# Design review: an antibody Fv against a 10 kDa chaperonin

The target is the 10 kDa chaperonin of a Phycisphaerae bacterium: MTSSRSSVKSIEVVEPLGDRVLVRKDEDRKVTKVGIHLPDKMEIPTLTGRIVAISAQVENDVDYPIQQYDKVLFNPKRSIPVDFEGDNRLFVIPVEDVVAVFRKED

The starting Fv is: VH: QVQLVQSGAEVKKPGASVKVSCKASGYISPDDEISWVRQAPGQGLEWMGWIPLFIPVASYNQKLQGRVTMTTDTSTSTAYMELRSLRSDDTAVYYCARNQPPTGTAFGYWGQGTLVTVSS VL: DIVMTQSPDSLAVSLGERATINCKSSQSLKLGGSSEQRVTWYQQKPGQPPKLLIYWASKRLSGVPDRFSGSGSGTDFTLTISSLQAEDVAVYYCQSSYKTKRTFGQGTKLEIK

The predicted pose of the binder on its target:
């Protein structure tokens, strides 16, 4: 039997476990918002992205002030890439590697 | 102009399934997500779940007992909500709604609503 | 799960007077040391989808009249209409967004006295 019925485009859920979150990395940009090029000597770049999912442990821990779909700055050093239906921008990371949440006051 | 246009009204029998579509048009961000909210006649709003438009990772209200599936078709910028094993108390207007990162989770754009009537 | 409880279920207020609608969450919506709390207020008139008024407890959406304001923290949140207009007759809903949980209050019907 072929698996052609998977055309519904649901629905496998990637659920991080432990003290982890699933992030979707933003597309790369060569220049910062204000036109400043990043130094060539940066040892480990930080990346921006969105929190897509959070583990049950992070969900229940009020000390982690991040919410689903928050825009974040994160350290990719311990990220685990997730190849989910051809999306190569998904990573599972330790929540402690989420280093900032972007808040814009309007 | 951002718009959400939903599929037309449906009449279903108990035990059937319904699939409602929500086409997003106008400016569409890679960070857009679609929520589904329903409202039974004379009742309040009930959040059903949400799905990013370009990421197939949905989050559901657990009260729907795994009867709901939310999907997207990125080529048409369309979100879908399928509710299975329909009961008469699933009769409601089903809305899609959109919030826009990074400003928050508030639903600023709503579809026109889709009436689903479940009767024997 | 978080439960959002509005009070009163309905109220009648004279034109030009202050209307106050309360919303209480079953748990604190504070996260870490942040004072940010994601409580949203919607207005819904018959036959229409809801319309966004207030987000993040107190921020008014552009285009919403100044008479609408939101306040509150922790578990207790308030929508205030400082001088009721006839067009404000509607059902009002609060909504929490907390981590992965999203919950509407049961609604408050506002009428002219």
């Amino acid at each position: 039997m072929t698996s052609s019925r998977s055309s519904v485009k649901s629905i496998e859920v990637v659920e991080p476990l432990g003290d982890r979150v699933l992030v979707r990395k933003d597309e790369d940009r060569k220049v910062t918002k204000v036109g400043i090029h990043l130094p060539d000597k940066m040892e480990i770049p930080t990346l921006t992205g969105r929190i897509v999912a959070i583990s049950a442990q992070v969900e229940n821990d009020v000390d982690y002030p991040i919410q689903q779909y928050d825009k974040v700055l994160f350290n990719p050093k311990r990220s685990i890439p997730v190849d989910f239906e051809g999306d190569n921008r998904l990573f599972v990371i330790p929540v402690e590697d989420v280093v900032a949440v972007f808040r814009k006051e309007d | 102009q951002v718009q959400l246009v939903q599929s037309g009204a449906e009449v279903k029998k108990p035990g059937a399934s319904v699939k409602v579509s929500c086409k997003a048009s106008g400016y569409i961000s890679p960070d857009d997500e679609i929520s589904w909210v329903r409202q039974a006649p004379g009742q309040g709003l009930e959040w059903m779940g949400w799905i990013p438009l370009f990421i197939p990772v949905a989050s559901y209200n657990q009260k729907l007992q795994g009867r709901v599936t939310m999907t997207t078709d990125t080529s048409t910028s369309t979100a879908y909500m399928e509710l299975r094993s329909l009961r008469s108390d699933d009769t409601a207007v089903y809305y899609c709604a959109r919030n826009q990162p990074p400003t928050g989770t508030a639903f600023g754009y709503w579809g026109q609503g889709t009436l689903v009537t479940v009767s024997s | 799960d978080i439960v959002m409880t509005q009070s009163p279920d309905s109220l009648a207020v004279s034109l030009g007077e202050r209307a106050t609608i309360n919303c209480k969450s079953s748990q604190s919506l504070k996260l870490g040391g942040s004072s940010e709390q994601r409580v949203t207020w919607y207005q819904q008139k018959p036959g229409q989808p809801p319309k966004l008024l207030i987000y993040w407890a107190s921020k008014r959406l552009s285009g919403v009249p100044d008479r609408f304001s939101g306040s509150g923290s922790g578990t207790d949140f308030t929508l205030t209409i400082s001088s009721l207009q006839a067009e404000d007759v509607a059902v009002y809903y609060c909504q929490s967004s907390y981590k992965t949980k999203r919950t509407f209050g049961q609604g408050t019907k506002l009428e002219i006295k």

The target site is mostly loop and strand. It offers hydrophobic side chains such as V14, V52, F84 and L90, a stretch from V58 to D70 rich in polar groups, and charged residues including R50, K104 and D106.

Numbering is sequential along each chain and follows no antibody scheme. Each mutant is compared with the parent sequence, meaning the best design so far. All structures and all gains or losses in binding are computed estimates, not measurements.

## Light-chain CDR-L1 and CDR-L3

Binding-wise, the light-chain L31V mutant is predicted to be improved. The starting Fv has no reliable placement on the target, whereas this one docks with V31 against target P65, I66 and Q67. The shorter, branched side chain may fit this loop better. L31V is carried forward.

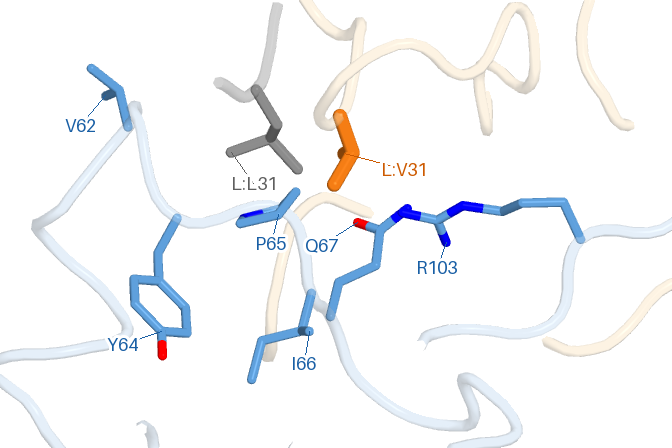
Light-chain L31V beside target P65, I66 and Q67, with the old side chain gray, the new one orange and target residues blue. Throughout, dashed lines are the polar contacts of just the one model drawn; some don't hold up in repeat predictions, and the text doesn't count them.

Introducing light-chain R102L is expected to lower binding sharply. R102 hydrogen-bonds to target Q68, which a leucine side chain cannot do, and the mutant finds no convincing pose.

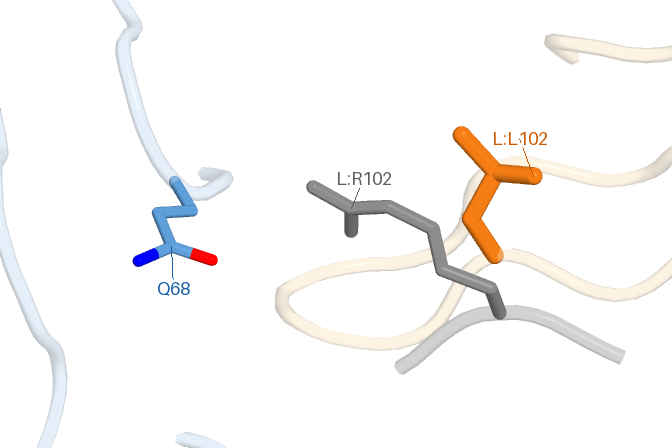
Light-chain R102L beside target Q68.

Once light-chain G32E is introduced, the modelled interaction weakens. Glycine only grazes target P65. Glutamate makes no lasting contact, and neighbouring light-chain V31 loses its packing against target P65, I66 and Q67, suggesting that the edit disturbs the loop.

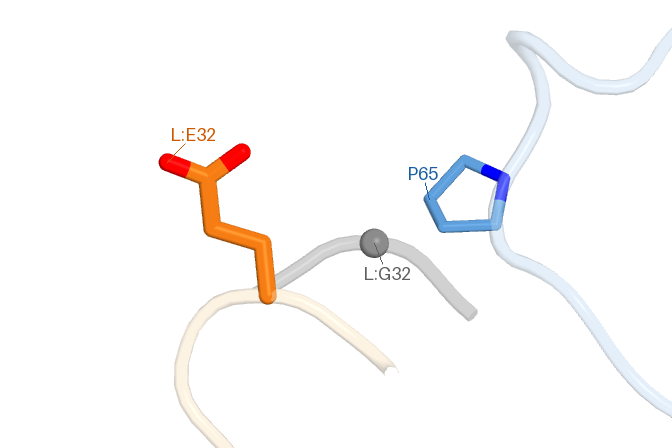
Light-chain G32E beside target P65.

## Heavy-chain CDR-H1 and CDR-H2

The mutant combining heavy-chain E33R and V57F is predicted to be severely impaired. In the parent sequence, E33 hydrogen-bonds to target Q68 and Y69, and V57 rests on target A53. The mutant has no dependable pose; charge reversal, added bulk or both could be responsible.

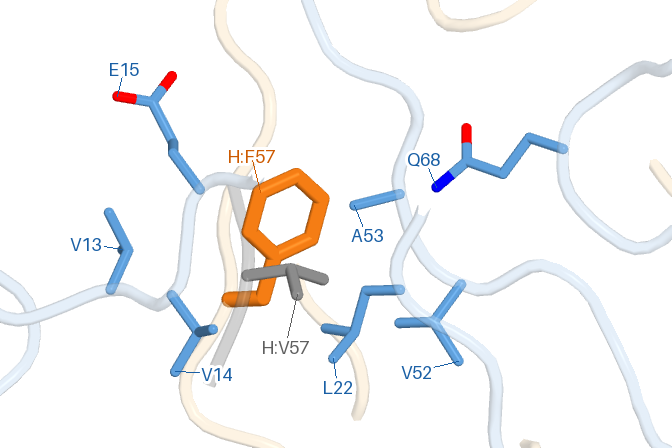
Heavy-chain V57F near target V13, V14, V52 and A53.

Introducing heavy-chain P56F is expected to lower binding. Proline lies against target V14 and F84 and shares a backbone-to-backbone hydrogen bond with V14. Phenylalanine keeps F84 and reaches target I11 but gives up V14. Heavy-chain V57 also leaves target A53, and light-chain V31 leaves target I66. Proline's rigid ring probably positions the backbone for pairing.

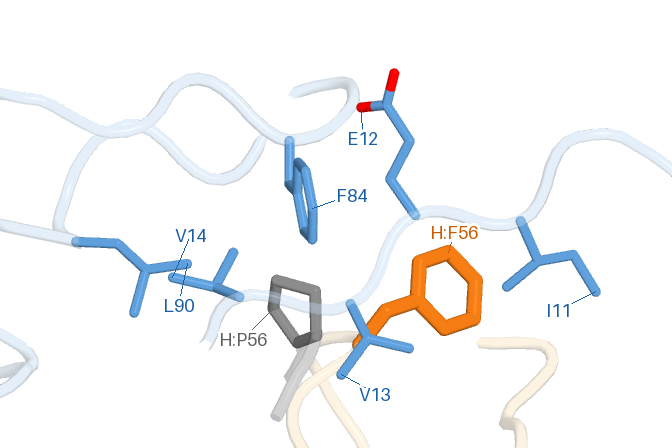
Heavy-chain P56F among target I11, V14 and F84.

## Along light-chain CDR-L3

Once light-chain T100Y is introduced, the computed interaction weakens greatly. Threonine nestles against target I54 and E59, hydrogen-bonding to E59 through both backbone and side chain. With tyrosine the Fv docks unreliably, perhaps because the ring is too large and carries its hydroxyl too far out.

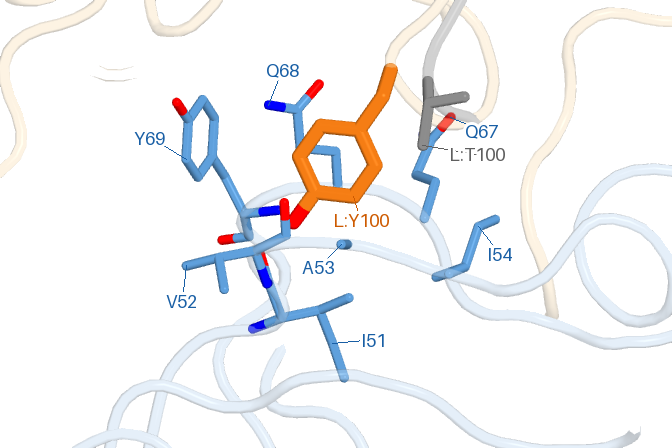
Light-chain T100Y, laid onto the parent sequence's pose, near target I54, Q67 and Q68.

Predicted binding of the light-chain K99H mutant is badly impaired. Lysine runs along target I54 and E59 and hydrogen-bonds to the target backbone at V58, D61, Y64 and I66, while its own backbone bonds to target Q67. No credible pose remains with histidine, which likely lacks the reach and the charged amine this loop accommodates.

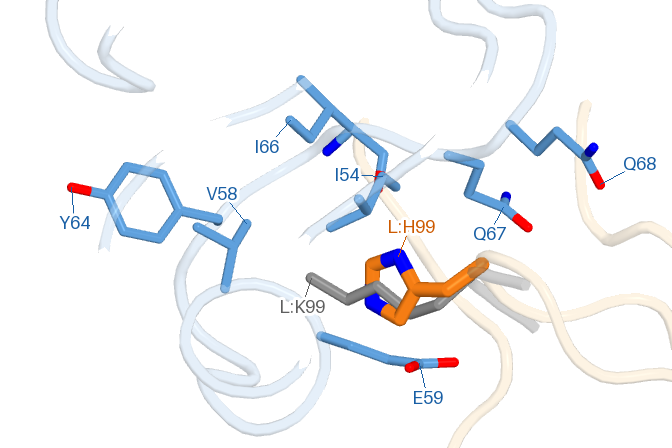
Light-chain K99H among target I54, V58, E59, Y64 and I66.

Introducing light-chain S97I lowers predicted binding. Either residue merely brushes target Q67, but the Fv shifts. Heavy-chain D31 gains a salt bridge with target R50, and heavy-chain W50 meets target Y69. Meanwhile, heavy-chain E33 loses its hydrogen bonds to target Q68 and Y69, and heavy-chain P56 its backbone bond to target V14. The new contacts apparently do not repay those losses.

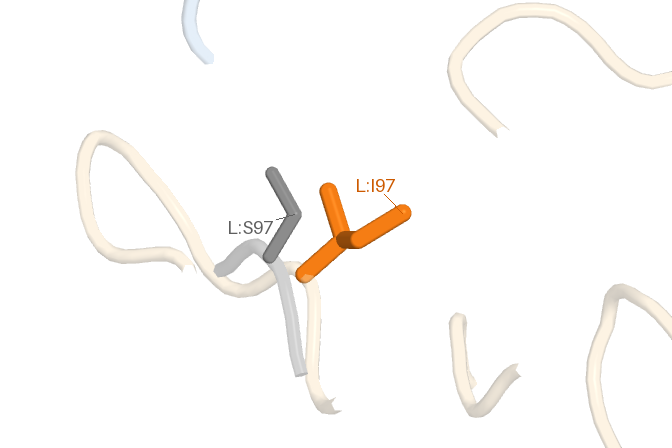
Light-chain S97I, with no target residue close enough to draw.

## Heavy-chain CDR-H2, CDR-H1 and light-chain CDR-L3

Once heavy-chain V57I and light-chain Y98F are introduced, the modelled interaction weakens. V57 sits on target A53, while Y98 only skims target E59, V62 and Q67. Both edits are conservative, yet the pose becomes uncertain, and the contacts do not say why.

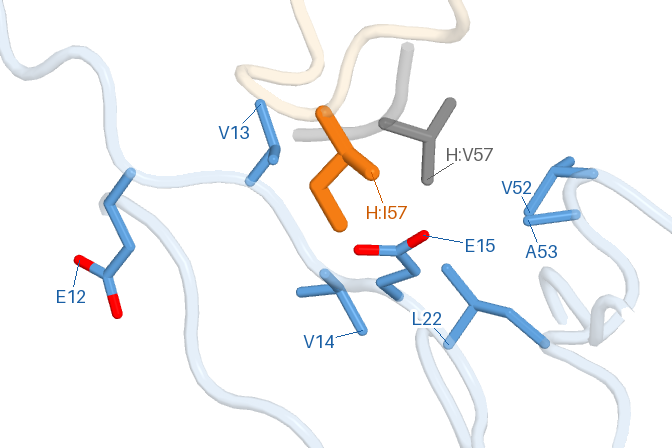
Heavy-chain V57I, laid onto the parent sequence's pose, near target V14, V52 and A53.

Binding-wise, the mutant with heavy-chain A58L and light-chain R102I is predicted to be impaired. A58 has only marginal contact with target V13, and the mutant settles into no clear pose. Losing the bond from R102 to target Q68 would fit the R102L result, although A58L may contribute.

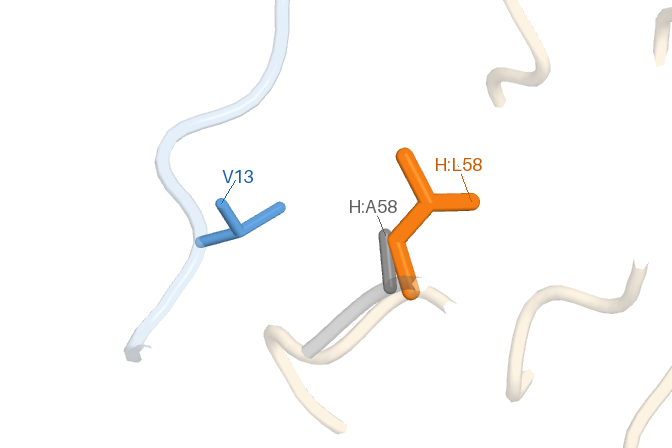
Heavy-chain A58L beside target V13.

Introducing heavy-chain I55N is expected to lower binding steeply. Isoleucine tucks against target R24, V52 and L90, and with asparagine the placement becomes unreliable. A polar amide is probably a poor match for this largely hydrophobic patch.

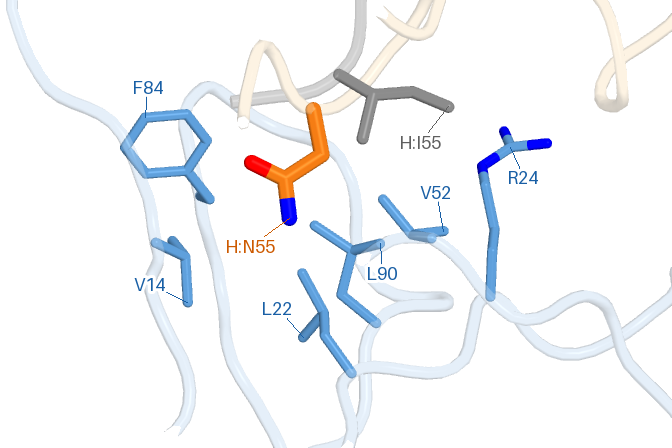
Heavy-chain I55N among target R24, V52 and L90.

Once heavy-chain E33Q and light-chain Y98H are introduced, the computed interaction weakens. The first removes the charge from the partner of target Q68 and Y69; the second changes a ring in only light contact with the target. No trustworthy pose remains, and the two effects cannot be separated.

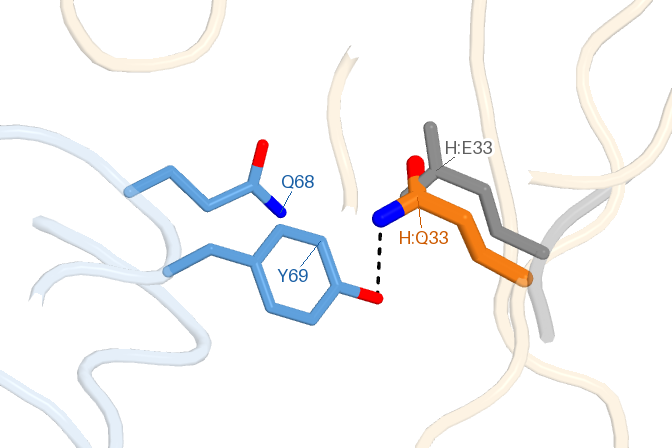
Heavy-chain E33Q beside target Q68 and Y69.

## Light-chain CDR-L1 near target P65

The light-chain G32Y mutant is impaired in predicted binding. A large ring replaces the glycine at the edge of target P65, and the Fv loses its well-defined placement.

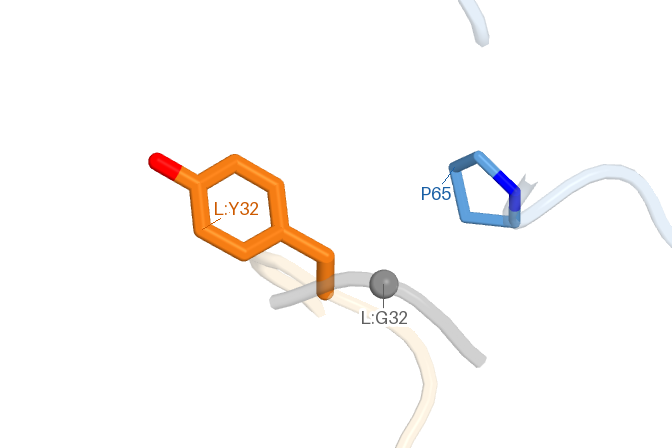
Light-chain G32Y beside target P65.

Introducing light-chain G32S is expected to lower binding. Serine grazes target P65 and R103, and heavy-chain T71 gains contact with target S10. However, target I66 loses both its packing with light-chain V31 and its hydrogen bond from light-chain K99. Since acidic, aromatic and small replacements all fare worse, the loop may depend on glycine's backbone freedom.

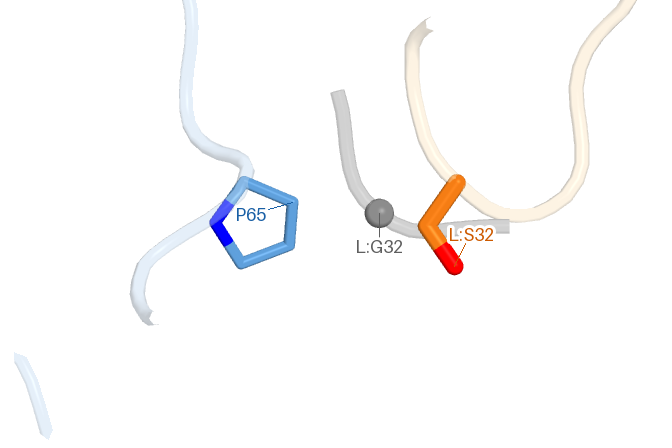
Light-chain G32S beside target P65.

## Heavy-chain loops around target Y69

Once heavy-chain P52F is introduced, the modelled interaction strengthens. This CDR-H2 proline has no persistent target contact, whereas phenylalanine reaches target V52 and Y69. The ring plausibly fills unused space between an aliphatic and an aromatic side chain. P52F joins the parent sequence.

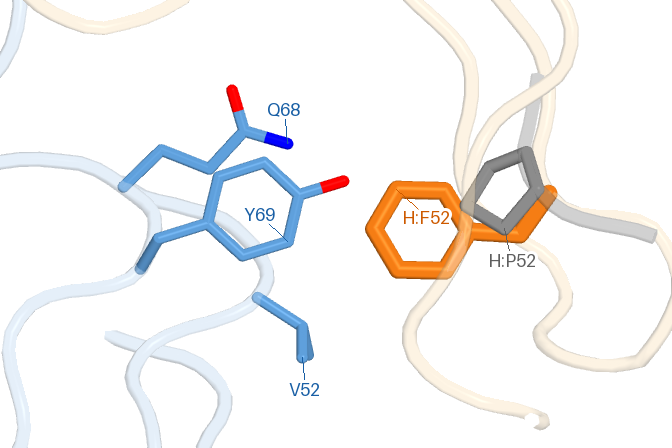
Heavy-chain P52F beside target V52, Q68 and Y69.

Binding-wise, the mutant with heavy-chain P30A and G104E is predicted to be improved. In CDR-H1, position 30 just brushes target R24 before and after. In CDR-H3, a glycine without stable contact becomes a glutamate that forms salt bridges with target R50 and K104 and leans on target Y69. Heavy-chain I55 loses contact with target R24. Charge pairing is a plausible explanation, but neither edit is tested alone. Both are kept.

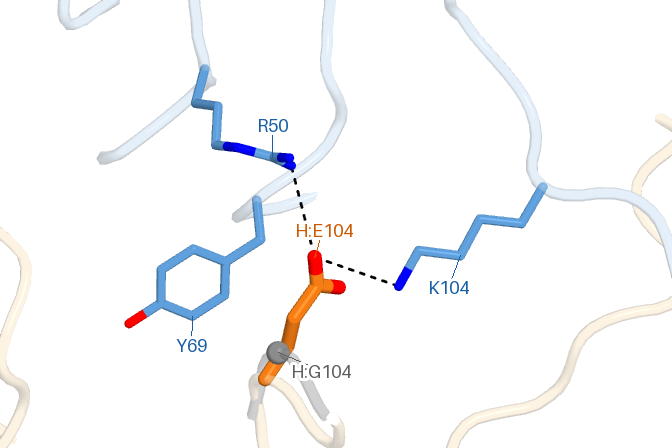
Heavy-chain G104E among target R50, Y69 and K104.

## The whole interface

The best design carries light-chain L31V and heavy-chain P30A, P52F and G104E: VH: QVQLVQSGAEVKKPGASVKVSCKASGYISADDEISWVRQAPGQGLEWMGWIFLFIPVASYNQKLQGRVTMTTDTSTSTAYMELRSLRSDDTAVYYCARNQPPTETAFGYWGQGTLVTVSS VL: DIVMTQSPDSLAVSLGERATINCKSSQSLKVGGSSEQRVTWYQQKPGQPPKLLIYWASKRLSGVPDRFSGSGSGTDFTLTISSLQAEDVAVYYCQSSYKTKRTFGQGTKLEIK

Its predicted binding is far better than that of the starting Fv, although the modelled interface is only moderately certain.

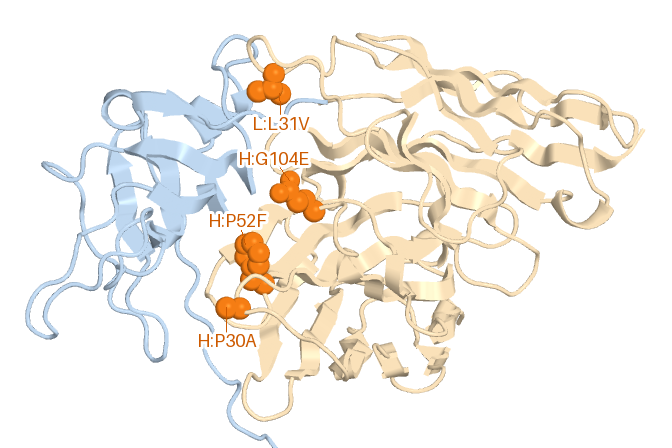
The final complex, with the target pale blue, the binder pale orange and side chains that differ from the start as orange spheres.

On the light chain, the predictions favor a polar CDR-L3: a long, charged K99 reaching the target backbone, a compact T100 bonding to target E59, and R102 bonding to target Q68. CDR-L1 does best with V31 against target P65 to Q67 and glycine at 32. Light-chain R38 and K59 form salt bridges with target D70 and D106 respectively, though no edit probes them.

On the heavy chain, they favor a hydrophobic CDR-H2, with aromatic F52 and aliphatic I55 and V57 around target V52, and P56 pairing with the backbone of target V14. The best design also places acidic side chains around target Y69, with E33 accepting hydrogen bonds and E104 facing target R50 and K104. The evidence for heavy-chain positions 33, 57 and 104 comes only from paired edits.

The predictions argue against added bulk at light-chain 32, 97 and 100 or heavy-chain 56, a polar residue at heavy-chain 55, and giving up the long basic side chains at light-chain 99 and 102. They favor keeping the existing hydrogen bonds while adding contacts from positions that do not yet engage the target.